# A minibinder at the Tyr40 face of a TetR-family regulator

Tyr40 stood out on this target, a TetR-family transcriptional regulator from Bacteroidota. Five residues of the starting 66-residue minibinder gathered around its ring: Ala11, Leu14, Ala15, Ile60 and Trp64. All structures here were modeled, so read every effect on binding as a prediction rather than a measurement.

Target sequence: MQNKIKLRDRIIGVASDLFHRQGYNQTGVNQIIAEADIAYASLYNNFSSKNDLLIAYLEKQSVDFFDRFDSFSKGISKPKEKLFKLIDYRVELQKPDFLGCPFTKIIAEIGTADSKVHRIVEQHKDKQRKHLYELLMQIECTDLLDKRVLSDSLFLMIEGATVNSTVSRNFAPIENVRNFLMKIII

Starting binder: MTRKEKIEAVADILAAHLRKKPDPRDSRFTEAQLREFAREFVRQYPGEDEEEVFAIFKDIHDGWVR

This is the structural model for those sequences.
């Protein structure tokens, strides 16, 4: 009854760990069924292909990104505080292993040839940009910065900082984004 | 056998052979191996069409390898 919903979520959870830690191409069906403790038929009944599982993984990761930020920033109403809480959130996402962004990593690994996967990643990044723009529109900044230009530039800084944190294996790249914001936000 | 029953039995045979592989990341079988699995299937379920069963093995297998 409820077991089917729990089984699907368990499969996605196992895939989340494997895809994010070791990569999509490096994850085999026997790893998934062994770690999820399921029969292959059960996996196939929930996902007919590895690509279908990848799609479900990315969709869930996108929903979780925003839901977890809402929880992480619960009780914070001031826009400036919420913006800095978003930077705190990006630090928390890299703990403990600095695995980077699952969406960027999937595109780097498999490219853009699969149109549905590419669209999910695009839509997720668009949603992040929109969220950032809407937040910055409520915040006073140093004189004459176009908020659209600022939000797009800040998004790219956060993306680059996330990638660089996987290289340095510390939070300094993300903290540099915080330091930048402290200079431009009133 | 219904198509659903065939898929489940095919998946069971694939899983058994996958567990024997030394590298857990390796999910690949050759076409010759899949044909042998189809022959194994027909030995267990006489009356089933070997080519139809082979097509099911290949469909499931190809959907889960890169």
């Amino acid at each position: 009854m409820q077991n089917k919903i729990k089984l699907r979520d368990r499969i996605i959870g196992v895939a989340s760990d494997l895809f994010h830690r070791q990569g999509y191409n490096q994850t085999g069906v026997n790893q998934i069924i062994a770690e999820a403790d399921i029969a292959y038929a059960s996996l196939y009944n929930n996902f007919s292909s590895k690509n279908d599982l990848l799609i479900a993984y990315l969709e869930k990761q996108s929903v979780d990104f925003f839901d977890r930020f809402d929880s992480f920033s619960k009780g914070i109403s001031k826009p400036k505080e919420k913006l800095f809480k978003l930077i705190d959130y990006r630090v928390e996402l890299q703990k403990p292993d600095f695995l980077g962004c699952p969406f960027t990593k999937i595109i780097a690994e498999i490219g853009t040839a699969d149109s549905k996967v590419h669209r999910i990643v695009e839509q997720h990044k668009d949603k992040q940009r929109k969220h950032l723009y809407e937040l910055l529109m409520q915040i006073e900044c140093t004189d004459l910065l176009d908020k659209r230009v600022l939000s797009d530039s800040l998004f790219l800084m956060i993306e680059g900082a996330t990638v660089n944190s996987t290289v340095s294996r510390n939070f300094a790249p993300i903290e540099n984004v915080r330091n930048f914001l402290m200079k431009i936000i009133i | 056998m219904t198509r659903k029953e065939k898929i489940e039995a095919v998946a069971d045979i694939l899983a058994a052979h996958l567990r024997k592989k030394p590298d857990p990341r390796d999910s690949r079988f050759t076409e010759a191996q899949l044909r042998e699995f189809a022959r194994e299937f027909v030995r267990q379920y006489p009356g089933e069409d070997e080519e139809e069963v082979f097509a099911i093995f290949k469909d499931i297998h190809d959907g889960w390898v890169r």

The binder's first helix lay against the target's Tyr40, Ala41 and Tyr44. Its third helix set Trp64 among the target's Val29, Tyr40, Leu43 and the stretch from Phe47 to Lys50, while a binder loop made hydrogen bonds to the target's Gln26 and Val29. Every substitution below was made in the binder and compared with the current lead.

## The loop and the contacting helices

Round 1 put asparagine in place of Asp26, which impaired predicted binding. The aspartate, a loop residue, had only grazed the target's Asn30, and the asparagine kept no steady contact. The lost negative charge may have mattered, but so faint a contact explained little.

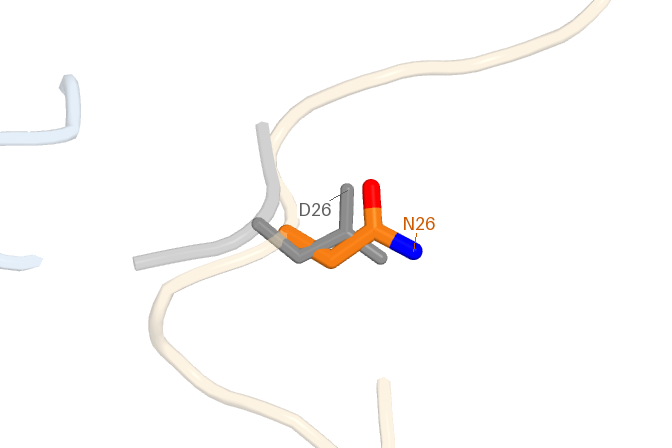
Asparagine in place of Asp26, with the old side chain gray and the new one orange; target residues, blue in these close-ups, are too distant to appear here. In every panel, a dashed line is a polar contact in that particular model; the discussion ignores those that don't recur across predictions.

In round 2, with tyrosine in place of Gly63 and methionine in place of Arg66, the modeled interaction was weakened. Gly63, in the third helix, had made a backbone hydrogen bond to the target's Lys50, and the terminal Arg66 had brushed the target's Asn25. The variant could not be placed reliably on the target, and neither change could be blamed alone.

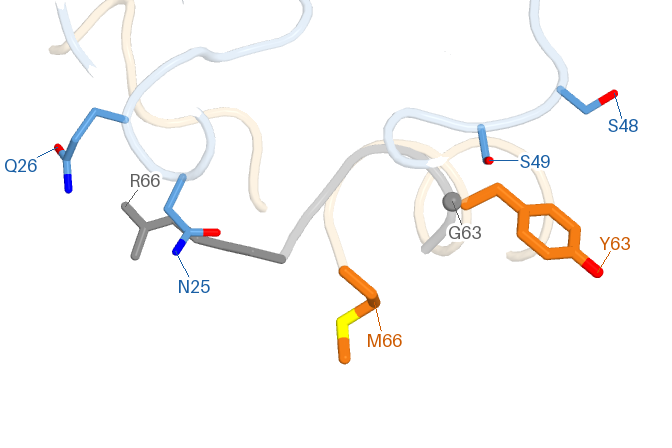
Tyrosine in place of Gly63 and methionine in place of Arg66, with the target's Asn25, Gln26, Ser48 and Ser49.

For round 3, with tyrosine in place of Glu8 and threonine in place of Ile60, the computed strength of binding shrank sharply. Glu8 had rested on the target's Ala41, and Ile60 on its Tyr40 and Tyr44. No dependable pose emerged. Threonine offers aromatic rings less hydrophobic surface than isoleucine does, a plausible cost, though the new tyrosine may have contributed too.

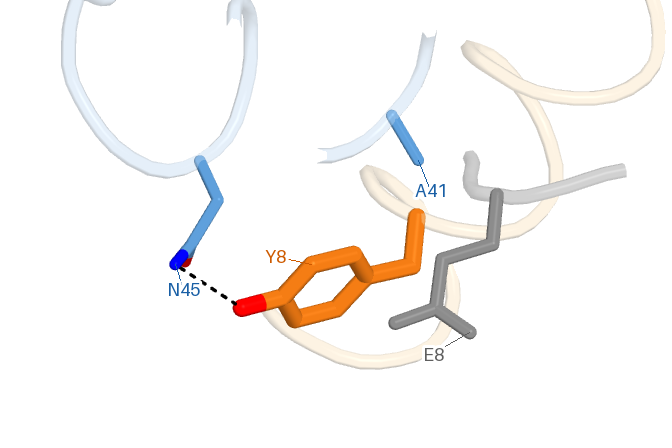
Tyrosine in place of Glu8, with the target's Ala41 and Asn45.

With glycine in place of Arg25 and leucine in place of Ser27 in round 4, the binder was expected to bind less tightly. These loop residues had hydrogen-bonded to the target's Gln26 and Val29 backbone, respectively. Neither replacement has a polar side chain, and glycine may also have loosened the loop, but the pose was too uncertain to tell.

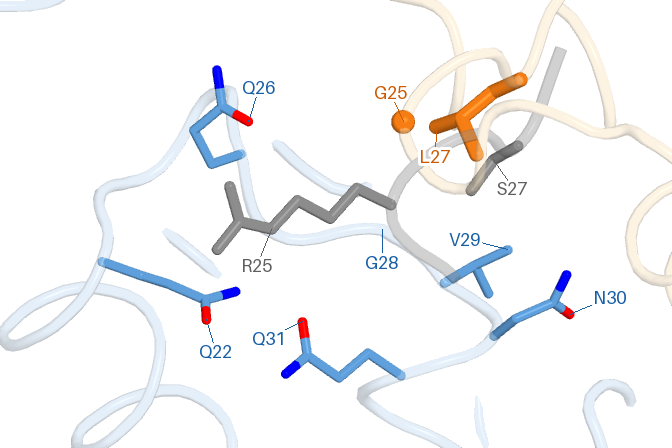
Glycine in place of Arg25 and leucine in place of Ser27, with the target's Gln22, Gln26 and Gly28 through Gln31.

Round 5 combined aspartate in place of Arg25 with glutamate in place of Asp59, which largely spared predicted affinity. Asp25 lost the arginine's bond to the target's Gln26, and Ser27 lost its bond to the target's Val29. Meanwhile the longer Glu59 formed a hydrogen bond with the target's Tyr44, which Asp59 had hardly reached, and Trp64 gained one to the target's Phe47 backbone. Gains and losses may have canceled, and the current lead stayed.

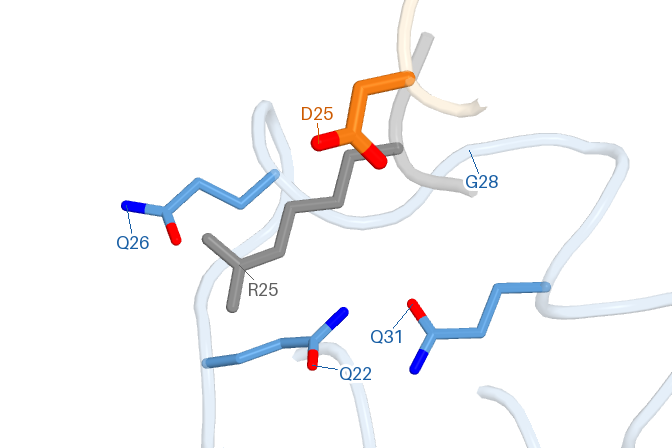
Aspartate in place of Arg25, with the target's Gln22, Gln26, Gly28 and Gln31.

## The first helix and its surroundings

As a result of phenylalanine in place of Ala15 and glutamine in place of Arg66 in round 6, predicted affinity decreased steeply. Ala15 had sat against the target's Tyr40, where a rigid ring might not fit. The model gave no trustworthy arrangement, however, and the change at the tail near the target's Asn25 could have shared the blame.

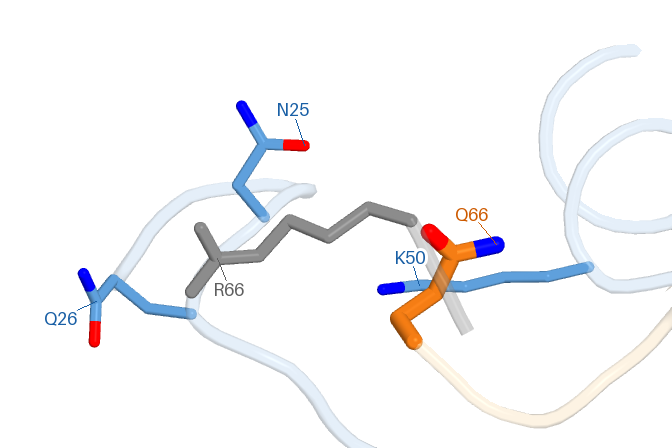
Glutamine in place of Arg66, with the target's Asn25, Gln26 and Lys50.

Round 7, glutamate in place of Pro22, was worth a look because it left predicted binding about where it was. Neither residue made lasting contact with the target, so this loop position seemed to tolerate added charge and flexibility. The substitution was not kept.

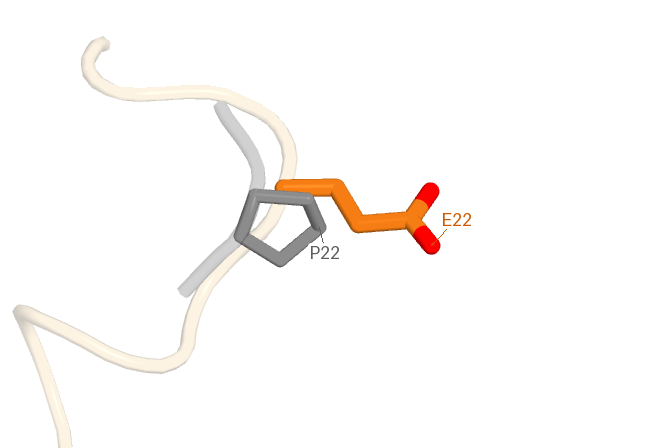
Glutamate in place of Pro22, with no target residue near enough to draw.

In round 8, with tyrosine in place of Leu18, the computed interaction was weakened. Leu18 had packed against the target's Tyr40, and the variant had no convincing pose. Since this was a lone substitution, it suggested that the spot suited a compact aliphatic side chain better than a larger ring carrying a hydroxyl.

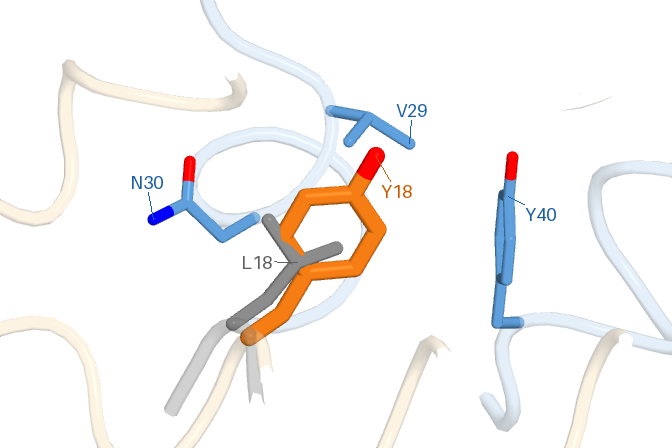
Tyrosine in place of Leu18, with the target's Val29, Asn30 and Tyr40.

For round 9, with leucine in place of Ile7 and histidine in place of Asp12, the predicted strength of binding fell. Ile7 had leaned on the target's Tyr44, whereas Asp12 had no regular partner on the target. Leucine's different branching might have spoiled that fit, but the uncertain pose and the second change left the cause open.

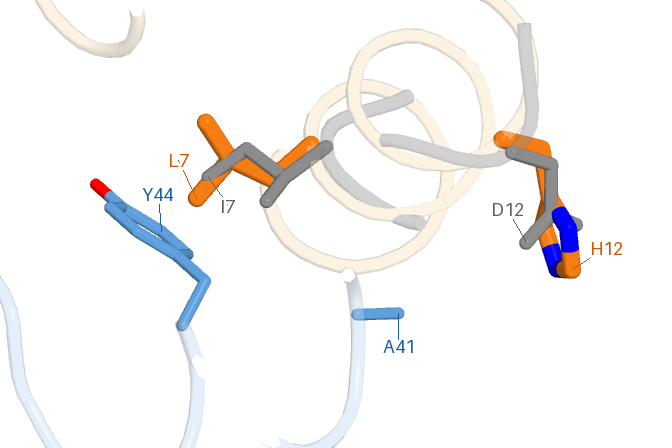
Leucine in place of Ile7 and histidine in place of Asp12, with the target's Ala41 and Tyr44.

With leucine in place of Ala15 and tryptophan in place of Arg25 in round 10, the binder was expected to bind far less tightly. One change put branched bulk beside the target's Tyr40, and the other replaced the hydrogen-bond partner of the target's Gln26 with a large ring. No reliable complex resulted. Both variants with a big hydrophobe at position 15 had fared badly, though each carried another substitution.

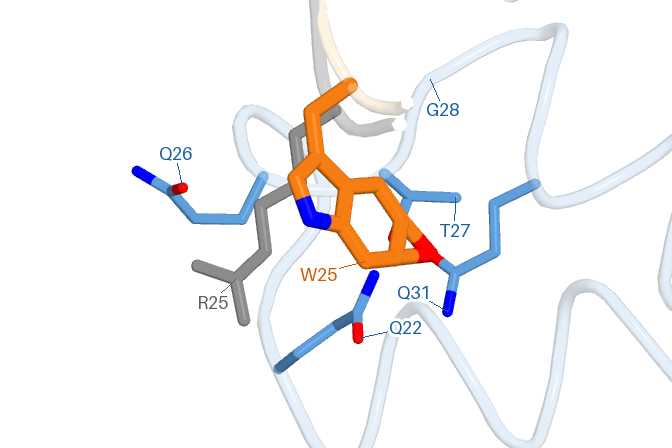
Tryptophan in place of Arg25, with the target's Gln22, Gln26, Thr27, Gly28 and Gln31.

Round 11 placed phenylalanine at the loop position of Asp23, which compromised predicted affinity. The aspartate had made no steady target contact and the variant's placement was doubtful, so contacts offered no explanation. Aspartates often brace turns, and this one may have helped shape the loop.

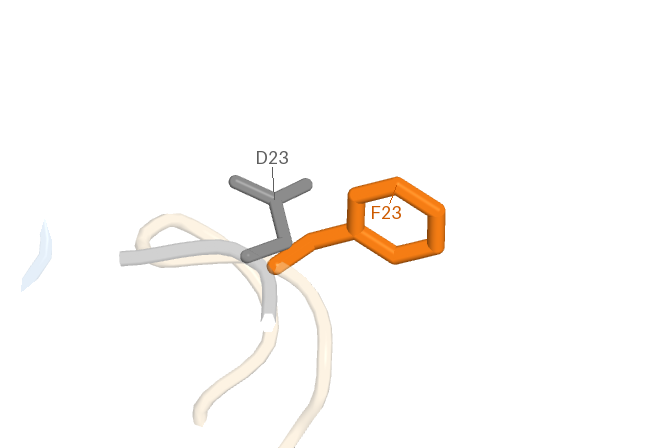
Phenylalanine in place of Asp23, with no target residue close enough to show.

## The tail and the third helix

As a result of asparagine in place of Arg66 in round 12, predicted affinity increased, and this variant became the current lead. Where the arginine had only skimmed the target's Asn25, Asn66 hydrogen-bonded to that residue's backbone and to the target's Lys50. Ser27 lost its bond to the target's Val29. A short, neutral amide probably sat more comfortably beside lysine than another positive charge did. Methionine and glutamine had been tried here only in pairs, so their own effects remained unknown.

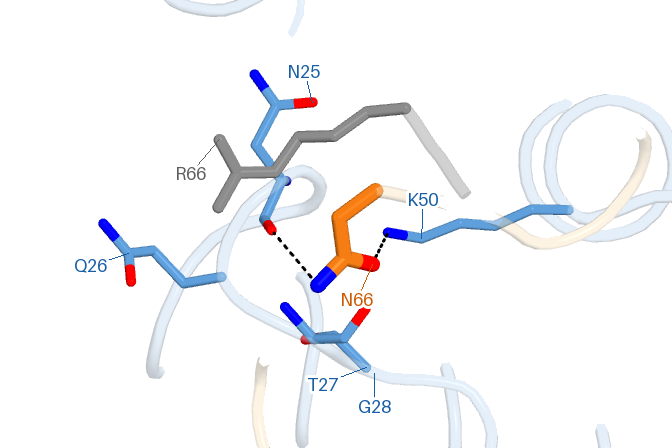
Asparagine in place of Arg66, with the target's Asn25 through Gly28 and Lys50.

Round 13, arginine in place of Gly63 and phenylalanine in place of Trp64, deserved a look because it improved predicted binding. Arg63 kept the backbone bond to the target's Lys50, packed on its Tyr44 and Ser48, and hydrogen-bonded to Tyr44. Its flexible chain may have suited this edge better than the tyrosine tried earlier.

Phe64 held most of the tryptophan's pocket and added the target's Tyr44, while giving up the target's Leu53 and the bond to its Ser48 backbone. Elsewhere, Arg25 gained contact with the target's Gln22, Ile60 made a backbone bond to its Tyr40, and Glu8 left its Ala41. Both substitutions were carried forward, with the credit undivided.

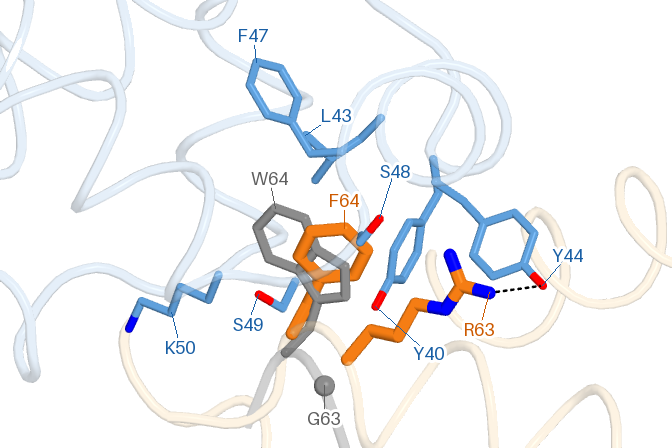
Arginine in place of Gly63 and phenylalanine in place of Trp64, with the target's Tyr40, Leu43, Tyr44 and Phe47 through Lys50.

## The helices on either side of Tyr40

In round 14, with glutamine in place of Ala15 and methionine in place of Arg19, the modeled interaction was strengthened, and the pair joined the current lead. Ala15 had touched only the target's Tyr40. Gln15 also reached the target's Ile33 and Ala39, and hydrogen-bonded to the backbone of its Ile38 and Tyr40. Phenylalanine and leucine lack that polar tip, which may explain the contrast with earlier rounds.

Met19 settled on the target's Asn30 and Ile33, where Arg19 had found no steady contact, so either substitution could have driven the gain. Asp26 picked up a backbone bond to the target's Asn30, and Arg63 engaged its Ser48 backbone and Ser49. A few contacts lapsed, including the bond from Ile60 to the target's Tyr40.

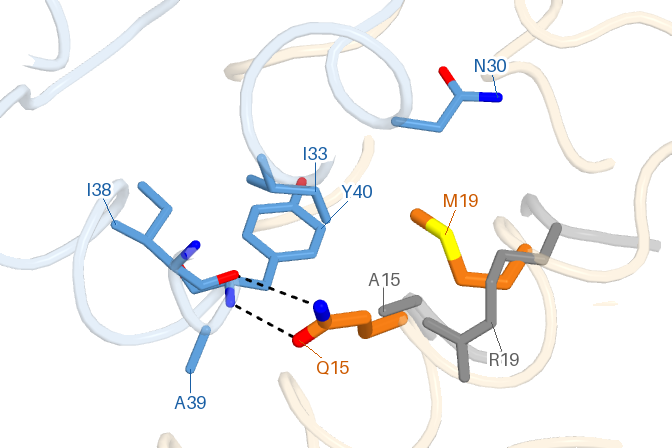
Glutamine in place of Ala15 and methionine in place of Arg19, with the target's Asn30, Ile33, Ile38, Ala39 and Tyr40.

For round 15, with proline in place of Asp59 and lysine in place of Phe64, the computed strength of binding dropped heavily. Asp59 had scarcely met the target's Tyr44, but Phe64 had filled the pocket lined by its Val29, Tyr40 and Leu43. No credible pose remained. Proline could have disrupted the third helix, and lysine would have brought charge into a greasy pocket near the target's Lys50. Either might have sufficed.

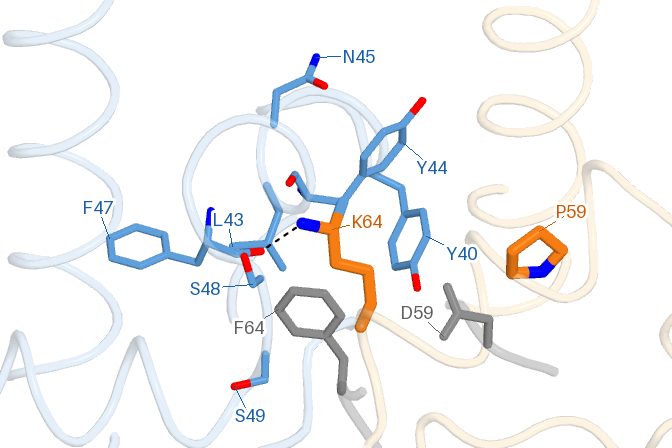
Proline in place of Asp59 and lysine in place of Phe64, with the target's Tyr40, Leu43, Tyr44, Asn45, Phe47, Ser48 and Ser49.

With leucine in place of Ala11 in round 16, the binder was expected to bind more tightly, and the substitution was kept. Leu11 retained the alanine's contacts with the target's Tyr40 and Ala41 and extended to its Tyr44, apparently filling spare room between the rings. The hydrogen bond from Arg63 to the target's Tyr44, which came and went between models, also reappeared.

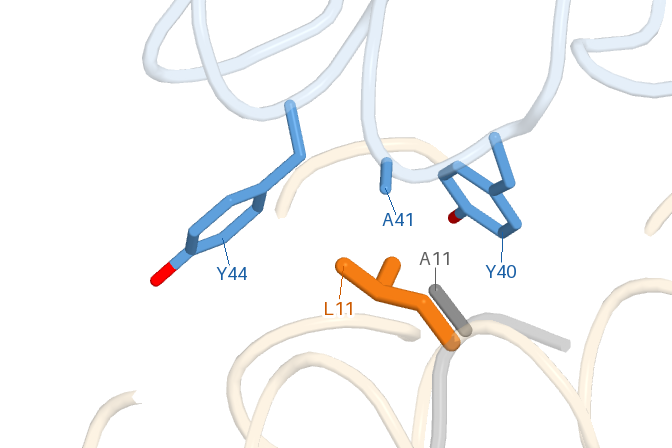
Leucine in place of Ala11, with the target's Tyr40, Ala41 and Tyr44.

## The whole interface

The round 16 design was the best overall, with a confidently modeled interface and far better predicted binding than the start. It carried Leu11, Gln15, Met19, Arg63, Phe64 and Asn66.

Final binder: MTRKEKIEAVLDILQAHLMKKPDPRDSRFTEAQLREFAREFVRQYPGEDEEEVFAIFKDIHDRFVN

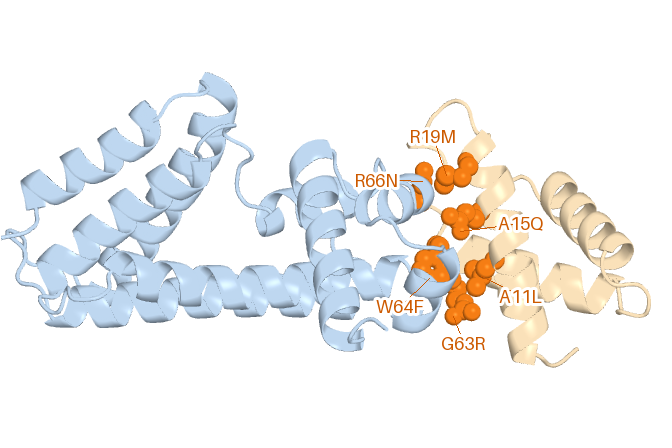
The final complex, with the target pale blue, the binder pale orange and the side chains that differ from the start as orange spheres.

The predictions favored covering the target's Tyr40 and Tyr44 with aliphatic side chains at binder positions 7, 11, 14, 18 and 60, and putting an aromatic ring at 64 in the neighboring pocket. Around that core, they favored side chains able to hydrogen-bond: glutamine at 15 for the target's Tyr40 backbone, arginine at 63 for its Tyr44 and Ser48, and asparagine at 66 for its Asn25 backbone. Methionine at 19 extended the packing to the target's Ile33. Of the retained changes, only Leu11 and Asn66 were tested alone.

The models disfavored tyrosine at 18 and the replacement of the loop aspartates by phenylalanine at 23 or asparagine at 26. On the less certain evidence of paired substitutions, they also argued against large hydrophobes at 15, a small polar residue at 60, proline in the third helix and charge at 64.